# Nanobody variants against a bacterial DUF559 domain-containing protein

The target was a DUF559 domain-containing protein from bacteria.

Target sequence: MQRKWIFARKLRNEATDAEQHLWRYLRREQLAGFKFRRQYPIAGYIVDFVCLSARLVLELDGGQHLDALSYDIKRTQALESEGYRVLRFWNDDVLLRREAVLEEVLRHLPRGDEGG

Starting nanobody (VHH), numbered sequentially along the chain: EVQLVESGGGLVQPGGSLTLSCAASGFTISTWAMAWYRQAPGKKRELVAGITGGGGTNYMDSVKGRFTISRDNAKNSVYLQMNSLRAEDTAVYYCATTYESTLGFLFGGKVDLWGQGTLVTVSS

Computed backbone of the complex, before any changes:
Amino acid sequence: MQRKWIFARKLRNEATDAEQHLWRYLRREQLAGFKFRRQYPIAGYIVDFVCLSARLVLELDGGQHLDALSYDIKRTQALESEGYRVLRFWNDDVLLRREAVLEEVLRHLPRGDEGG
Amino acid sequence: EVQLVESGGGLVQPGGSLTLSCAASGFTISTWAMAWYRQAPGKKRELVAGITGGGGTNYMDSVKGRFTISRDNAKNSVYLQMNSLRAEDTAVYYCATTYESTLGFLFGGKVDLWGQGTLVTVSS
């Protein structure tokens, strides 16, 4: 029981760390000039990050889901019905492979229309 | 009700080519990572090729330069072009996806949904 509690607390702490880590590279419009917001409400969900002008949502995940497929589909469908695209990243990828995460995010940001 | 359905498998001679297709239904593949796995008789299922939501690709070493994974989000489909086929490519090929990471299979991601598989036999 105590080891299960310790592992669960560790997973929650890593999720917080991953969110803070990614934010350091998204904040202040430093990713190609796009403005990201944290913990933003859309379609009845609180999303981890969003760029409203690009209609792009980023979601971080610790990877411990028993029924993740149906939840992720429902959440994604709700966000897409509001005109958003949803990217998901493992917390470990954010912490250990940040460049790959940021490159994938950039592939979904528009080009040539950022001044609008 | 969500599913992946593979097609395009068959018998082909060594050195030949095949194109495998995977059609998704019940969801839109949009930003989901997609992959092809294969399983030869008596062997573990292994990742052959992956493609991220944004189009980044990765391949196992033995197929690099011979196989190409691609996606067509408008057709809700993923493809595997297999060229220069060898006997060791004989396997059941499975389409796969994960919801948990857009990078998916670049770093050994878990599969959330499997197709039923399509058999590829490379034989003279």

Every structure and effect on binding described here was computed, and should be read as a plausible estimate rather than a measurement.

## CDR3 and CDR1 along the target's strand

L103P, in CDR3, came out far behind the starting design, the initial parent, in the prediction. Binder Leu103 had rested against target Phe89, Asp93, Ala100 and Glu104, bridging a strand and the neighboring helices. With proline, the nanobody could not be placed reliably. Proline has less reach and restricts the backbone, so it may have disturbed both the packing and the loop's shape.

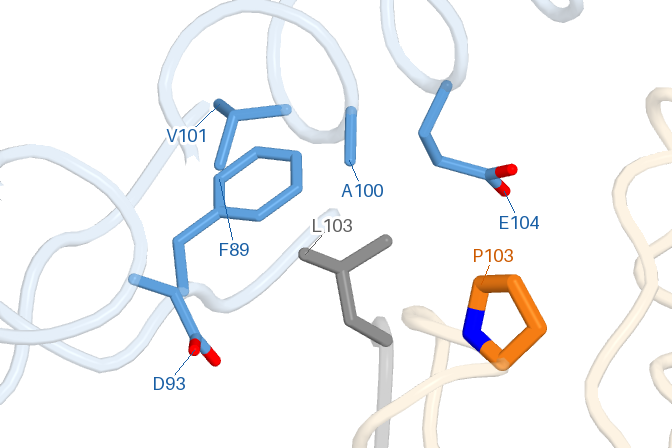
L103P, with the old side chain gray, the new one orange, and target Phe89, Asp93, Ala100 and Glu104 blue. The close-ups each come from a single predicted structure, whose polar contacts are dashed; only those that persist from model to model count as bonds in the text.

T31D, in CDR1, was predicted to be severely damaging. The parent's Thr31 lay against target Arg85, Val86 and Leu87 and hydrogen-bonded to the backbone of Val86, whereas the variant had no dependable binding position. A carboxylate is costly to remove from water, and this partly nonpolar stretch of strand probably offered too little in return.

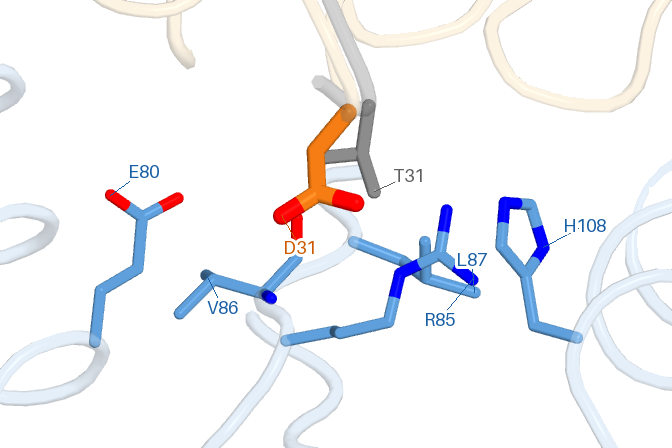
T31D overlaid on the parent's pose, beside target Glu80, Arg85, Val86 and Leu87.

With T102W, in CDR3, predicted binding was much weaker. Binder Thr102 had touched target Leu87 and Glu104 and paired backbone to backbone with target Arg88. No convincing complex emerged with tryptophan. Such pairing holds two chains close together, and there was probably too little room for an indole ring.

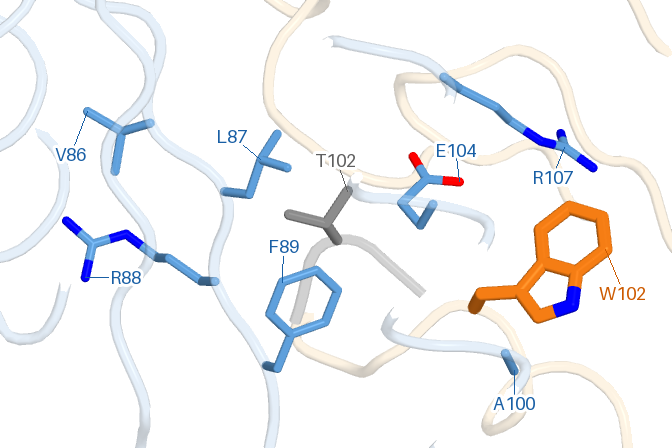
T102W overlaid on the parent's pose, with target Leu87, Arg88, Phe89 and Glu104.

## CDR2 and CDR3 at the helix bearing target Glu104

The CDR2 substitution T52M gave a poorer predicted binder. The hydroxyl of binder Thr52 had hydrogen-bonded to target Glu104, and the variant's placement was uncertain. Methionine is longer and cannot donate that bond, so it plausibly made a worse neighbor for the carboxylate.

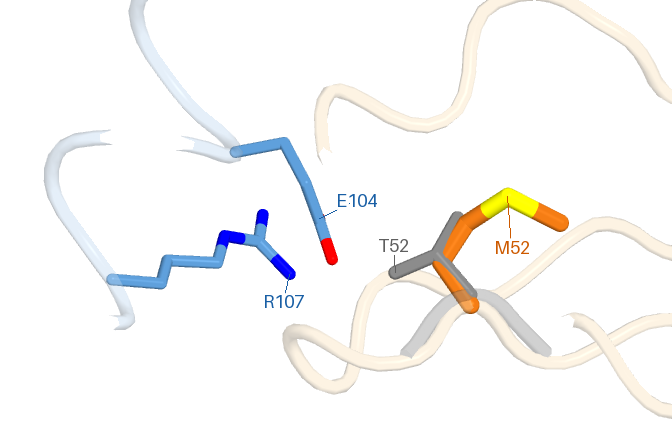
T52M superimposed on the parent's pose, near target Glu104 and Arg107.

F107Q, in CDR3, came out behind in the prediction. Binder Phe107 had leaned on target Arg97 and Ala100, and exchanging its ring for a neutral amide left the nanobody without a well-defined pose. The contacts did not establish whether the lost packing or some effect of glutamine on the loop was responsible.

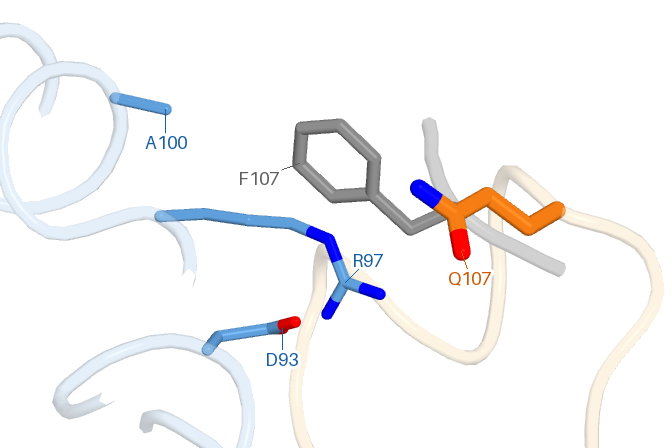
F107Q superimposed on the parent's pose, near target Asp93, Arg97 and Ala100.

The variant carrying G53N, in CDR2, was predicted to bind more weakly. Binder Gly53 had hydrogen-bonded to target Glu104 through its backbone. Asparagine could in principle keep that bond, but no reliable arrangement was found. Its side chain may have crowded the approach or altered a turn that suited glycine.

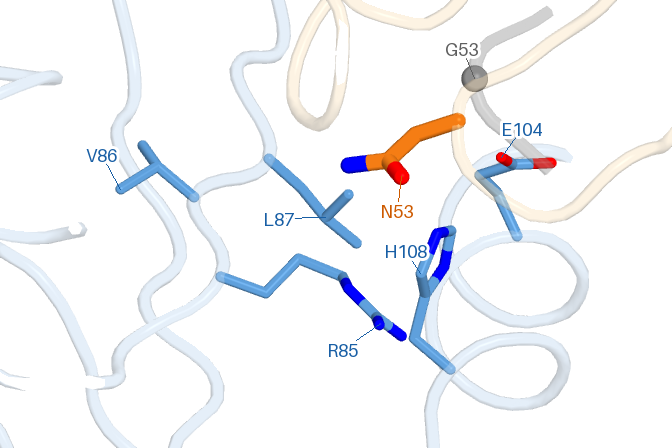
G53N with target Arg85, Leu87, Glu104 and His108.

## CDR3 beside target Arg88 and Trp90

T102Y was predicted to be damaging. In place of the close fit of binder Thr102 against target Leu87, Arg88 and Glu104, the variant had no trustworthy pose. The penalty was smaller than with tryptophan, but both results suggested that this CDR3 site had little space for a ring.

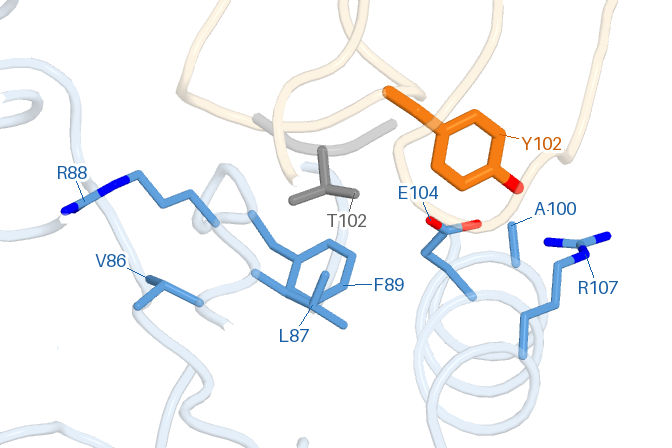
T102Y among target Leu87, Arg88, Phe89 and Glu104.

For S101W, one position earlier in CDR3, predicted binding was weaker. The parent's Ser101 sat against target Trp90, and with tryptophan the complex could not be modelled with confidence. Aromatic rings can stack, but here the added bulk more likely interfered with the loop's approach to the strand.

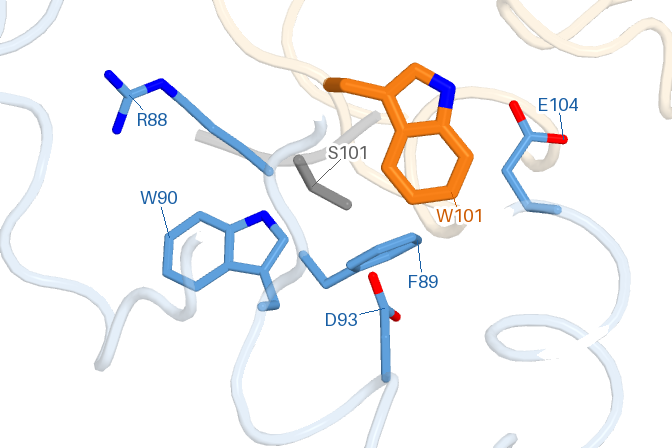
S101W alongside target Arg88, Phe89, Trp90 and Asp93.

## The flanks near target Asp72 and Arg107

Y99T, in CDR3, was predicted to be tolerated, with no clear gain, and was not kept. Binder Tyr99 had covered Leu69, Asp72 and Ile73 on a target helix. Threonine still touched Leu69 and Asp72, lost Ile73 and added a hydrogen bond to Asp72. The trade appeared roughly even, suggesting that the aromatic ring was dispensable.

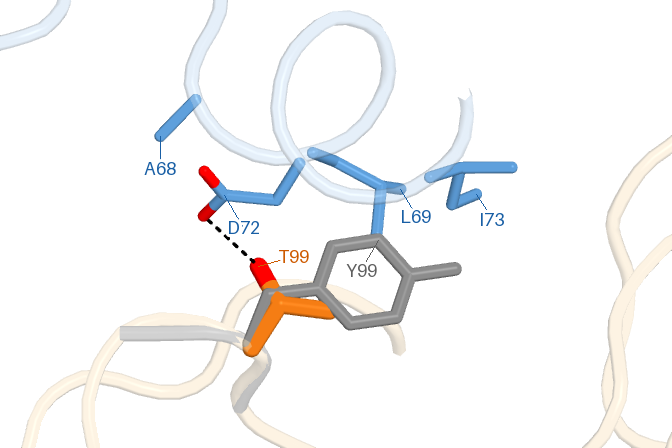
Y99T facing target Ala68, Leu69, Asp72 and Ile73.

G55W, in CDR2, came out about level with the parent in the prediction. Like the glycine, the tryptophan only grazed target Arg107. Elsewhere, binder Ser101 gained a hydrogen bond to target Asp93, and binder Lys110 met target Trp90. Against that, binder Gly53 lost its bond to target Glu104, and binder Thr102 left target Leu87. These changes may have offset one another, and the starting design remained the parent.

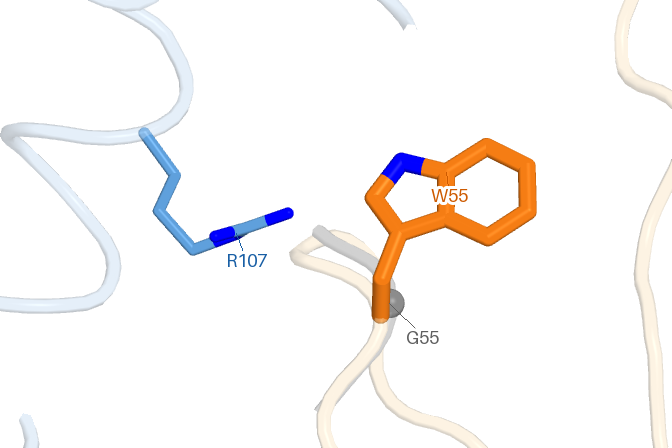
G55W and target Arg107.

## CDR3 between target Asp61 and Ile73

E100Y came out ahead in the prediction and was carried forward. Binder Glu100 had contacted target Trp90, but its negative charge lay close to that of target Asp61. Tyrosine kept the Trp90 contact, added packing against target His65 and Asp72, and hydrogen-bonded to Asp72. Relief of the repulsion and the new contacts probably both helped, although this variant could not separate them.

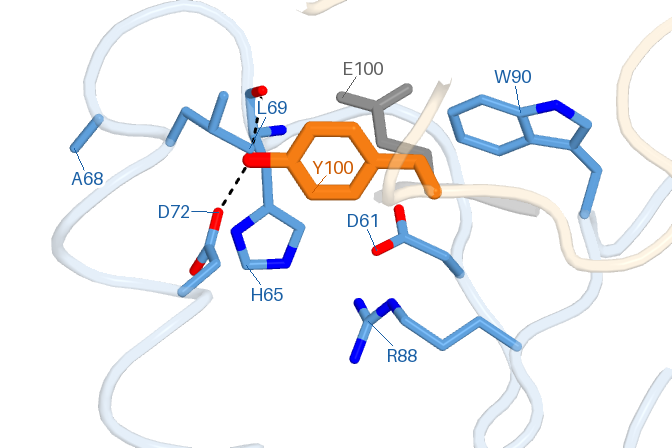
E100Y with target Asp61, His65, Asp72 and Trp90.

Adding Y99P gave a far better predicted binder, which became the parent. In the E100Y design, binder Tyr99 had contacted target Leu69, Asp72, Ile73 and Arg88, with hydrogen bonds to Thr76 and the backbone of Asp72. Proline retained only Leu69, and the nanobody shifted on the target.

Binder Tyr100 left target Asp72 and hydrogen-bonded to target Asp61 instead. Binder Val2 and Trp32 gained packing against target Ile73 and Leu69, respectively, while binder Ser101 parted from target Trp90. Since threonine had made little difference at position 99, albeit in an earlier parent, smaller size alone seemed an unlikely explanation. Proline's constrained backbone may have favored a loop shape that seated its neighbors better.

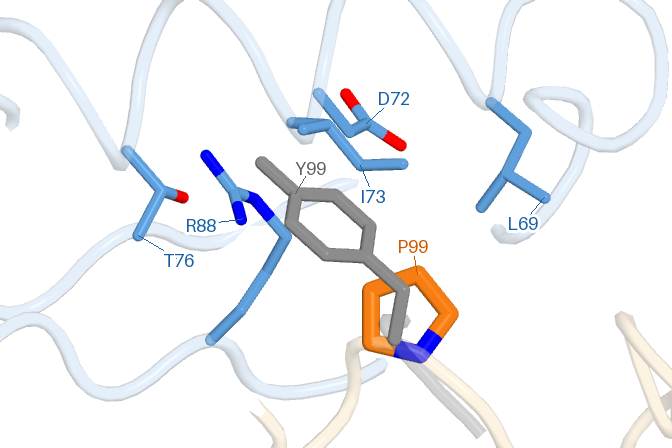
Y99P beside target Leu69, Asp72, Ile73, Thr76 and Arg88.

## CDR1 and CDR3 from target Arg85 to Trp90

T31V, in CDR1, left predicted binding essentially unchanged and was not adopted. In this parent, binder Thr31 touched target Arg85, Val86, Leu87 and His108 and hydrogen-bonded to the Val86 backbone. Valine, similar in shape but lacking the hydroxyl, kept only the Arg85 contact. The hydrogen bond therefore seemed unnecessary, which pointed to charge as the likelier problem with aspartate.

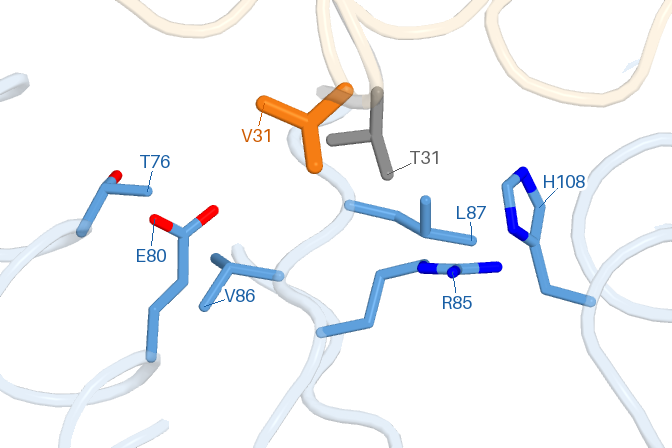
T31V next to target Arg85, Val86, Leu87 and His108.

With T102H, the nanobody was predicted to bind far more weakly. By this stage, binder Thr102 lay against target Phe89 and Glu104 and hydrogen-bonded to target Asp93. Histidine preserved the bond but lost the packing. Binder Tyr100 also lost a hydrogen bond to the backbone of target Gly63, although binder Leu103 gained contact with target Ala100. Every ring tried at position 102 had fallen behind, consistent with a need for a compact side chain.

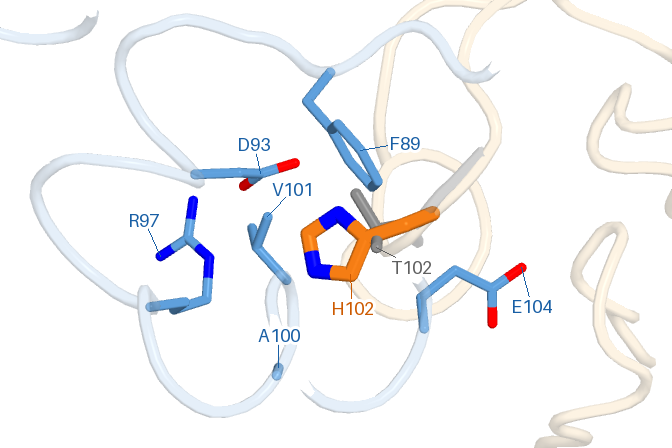
T102H among target Phe89, Asp93, Ala100 and Glu104.

S101Q produced a much poorer predicted binder. The parent's Ser101 touched target Leu87 and held the backbone pairing with target Arg88 that binder Thr102 had made at the start, along with a side-chain hydrogen bond to that same backbone. Glutamine kept the pairing but lost the side-chain bond, and lay against target Phe89 and Glu104 instead of Leu87.

The neighbors were affected too: binder Pro99, Tyr100 and Thr102 lost their contacts with target Leu69, Gly63 and Phe89, respectively, while binder Leu103 picked up target Ala100. Accommodating the longer side chain apparently unsettled this whole stretch of CDR3.

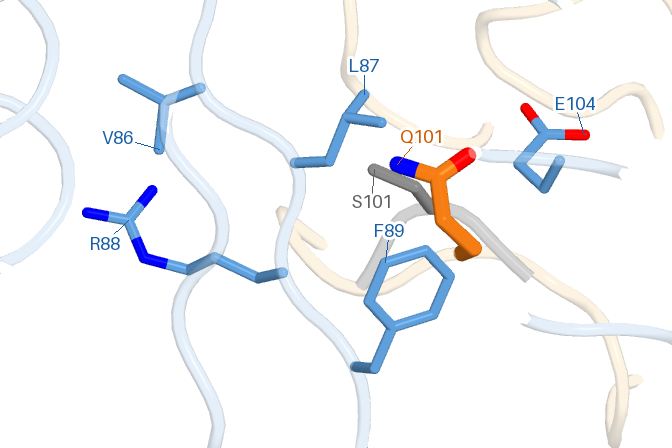
S101Q with target Leu87, Arg88, Phe89 and Glu104.

T31L was predicted to be tolerated, and the parent stayed as it was. Leucine kept the threonine's contacts with target Leu87 and His108 but gave up those with Arg85 and Val86, including the hydrogen bond. The backbone of binder Gly54 also lost a bond to target His108. Together with valine, this suggested that the CDR1 site accepted uncharged side chains of somewhat different shapes.

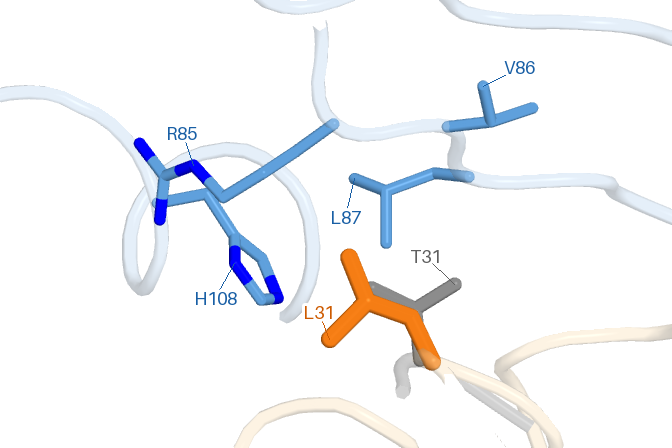
T31L alongside target Arg85, Val86, Leu87 and His108.

Y100V fell far behind the parent in the prediction. Binder Tyr100 had nestled against target Asp61, Arg88, Phe89 and Trp90, hydrogen-bonding to Asp61 and the backbone of Gly63. Valine reached only Arg88 and Trp90. Simply avoiding a negative charge was apparently not enough in this pose, where the site seemed to reward the length, flat ring and hydroxyl of tyrosine.

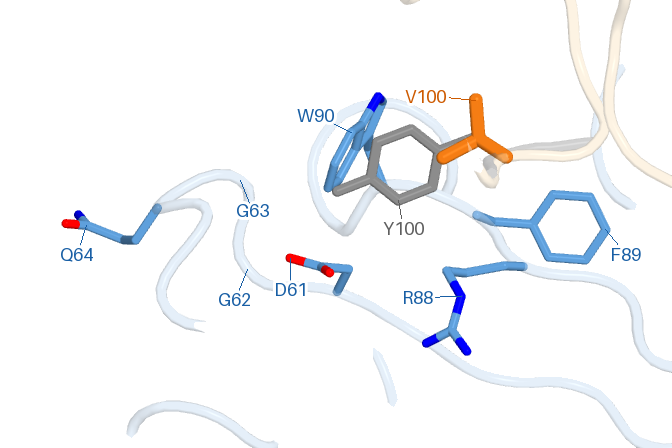
Y100V with target Asp61, Gly63, Arg88, Phe89 and Trp90.

## CDR3 near target Arg97

F107E was predicted to be advantageous and was kept. Binder Phe107 had rested on target Arg97, whereas glutamate made no persistent contact with the target, so direct contacts did not explain the gain. Longer-range attraction to Arg97, or an effect of the charge on the loop, was possible. Either could fit the poorer result with neutral glutamine, but that variant had a different parent, so the comparison did not isolate charge.

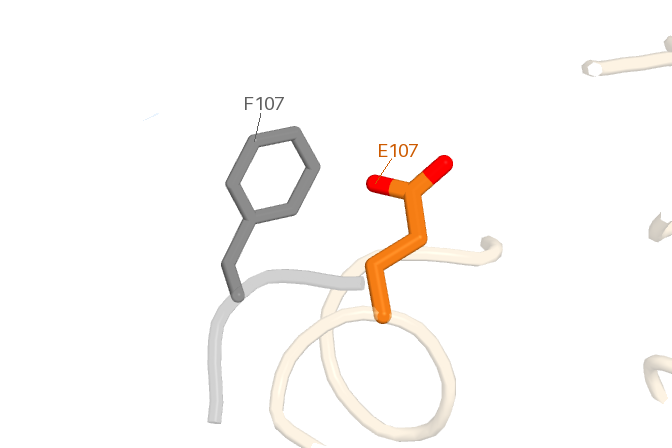
F107E with the parent laid onto the variant's pose, and no target residue near enough to be drawn.

## The whole interface

The best design combined E100Y, Y99P and F107E. It came out far ahead of the starting nanobody in the prediction, and its interface was modelled with confidence.

Final sequence: EVQLVESGGGLVQPGGSLTLSCAASGFTISTWAMAWYRQAPGKKRELVAGITGGGGTNYMDSVKGRFTISRDNAKNSVYLQMNSLRAEDTAVYYCATTPYSTLGFLEGGKVDLWGQGTLVTVSS

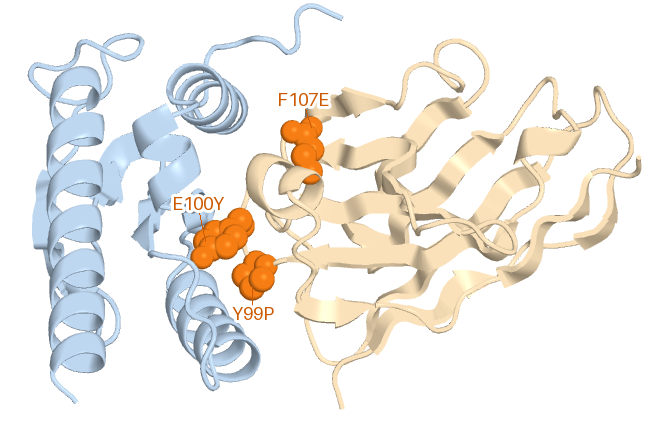
The final complex, with the target pale blue, the binder pale orange and the side chains changed by Y99P, E100Y and F107E as orange spheres.

The predictions favored an interface built around binder positions 99 to 102. Proline suited position 99, against target His65 and Leu69. Position 100 favored tyrosine, which lay against target Arg88, Phe89 and Trp90 and hydrogen-bonded to Asp61, His65 and the Gly63 backbone. Small hydroxyl-bearing residues suited the next positions, with binder Ser101 paired to the backbone of target Arg88 and binder Thr102 bonded to target Asp93.

Around this core, the predictions favored keeping binder Thr52 and Gly53, which joined Gly54 in hydrogen-bonding to target Glu104. Binder position 31 accepted threonine, valine or leucine, and position 107 did best with glutamate despite lacking a steady partner.

The substitutions to avoid, as predicted, were larger side chains at binder positions 52, 53, 101 and 102, an acidic residue at 31 or 100, and valine at 100. Proline at 103 and glutamine at 107 were also disfavored, though each was tried only in the starting design.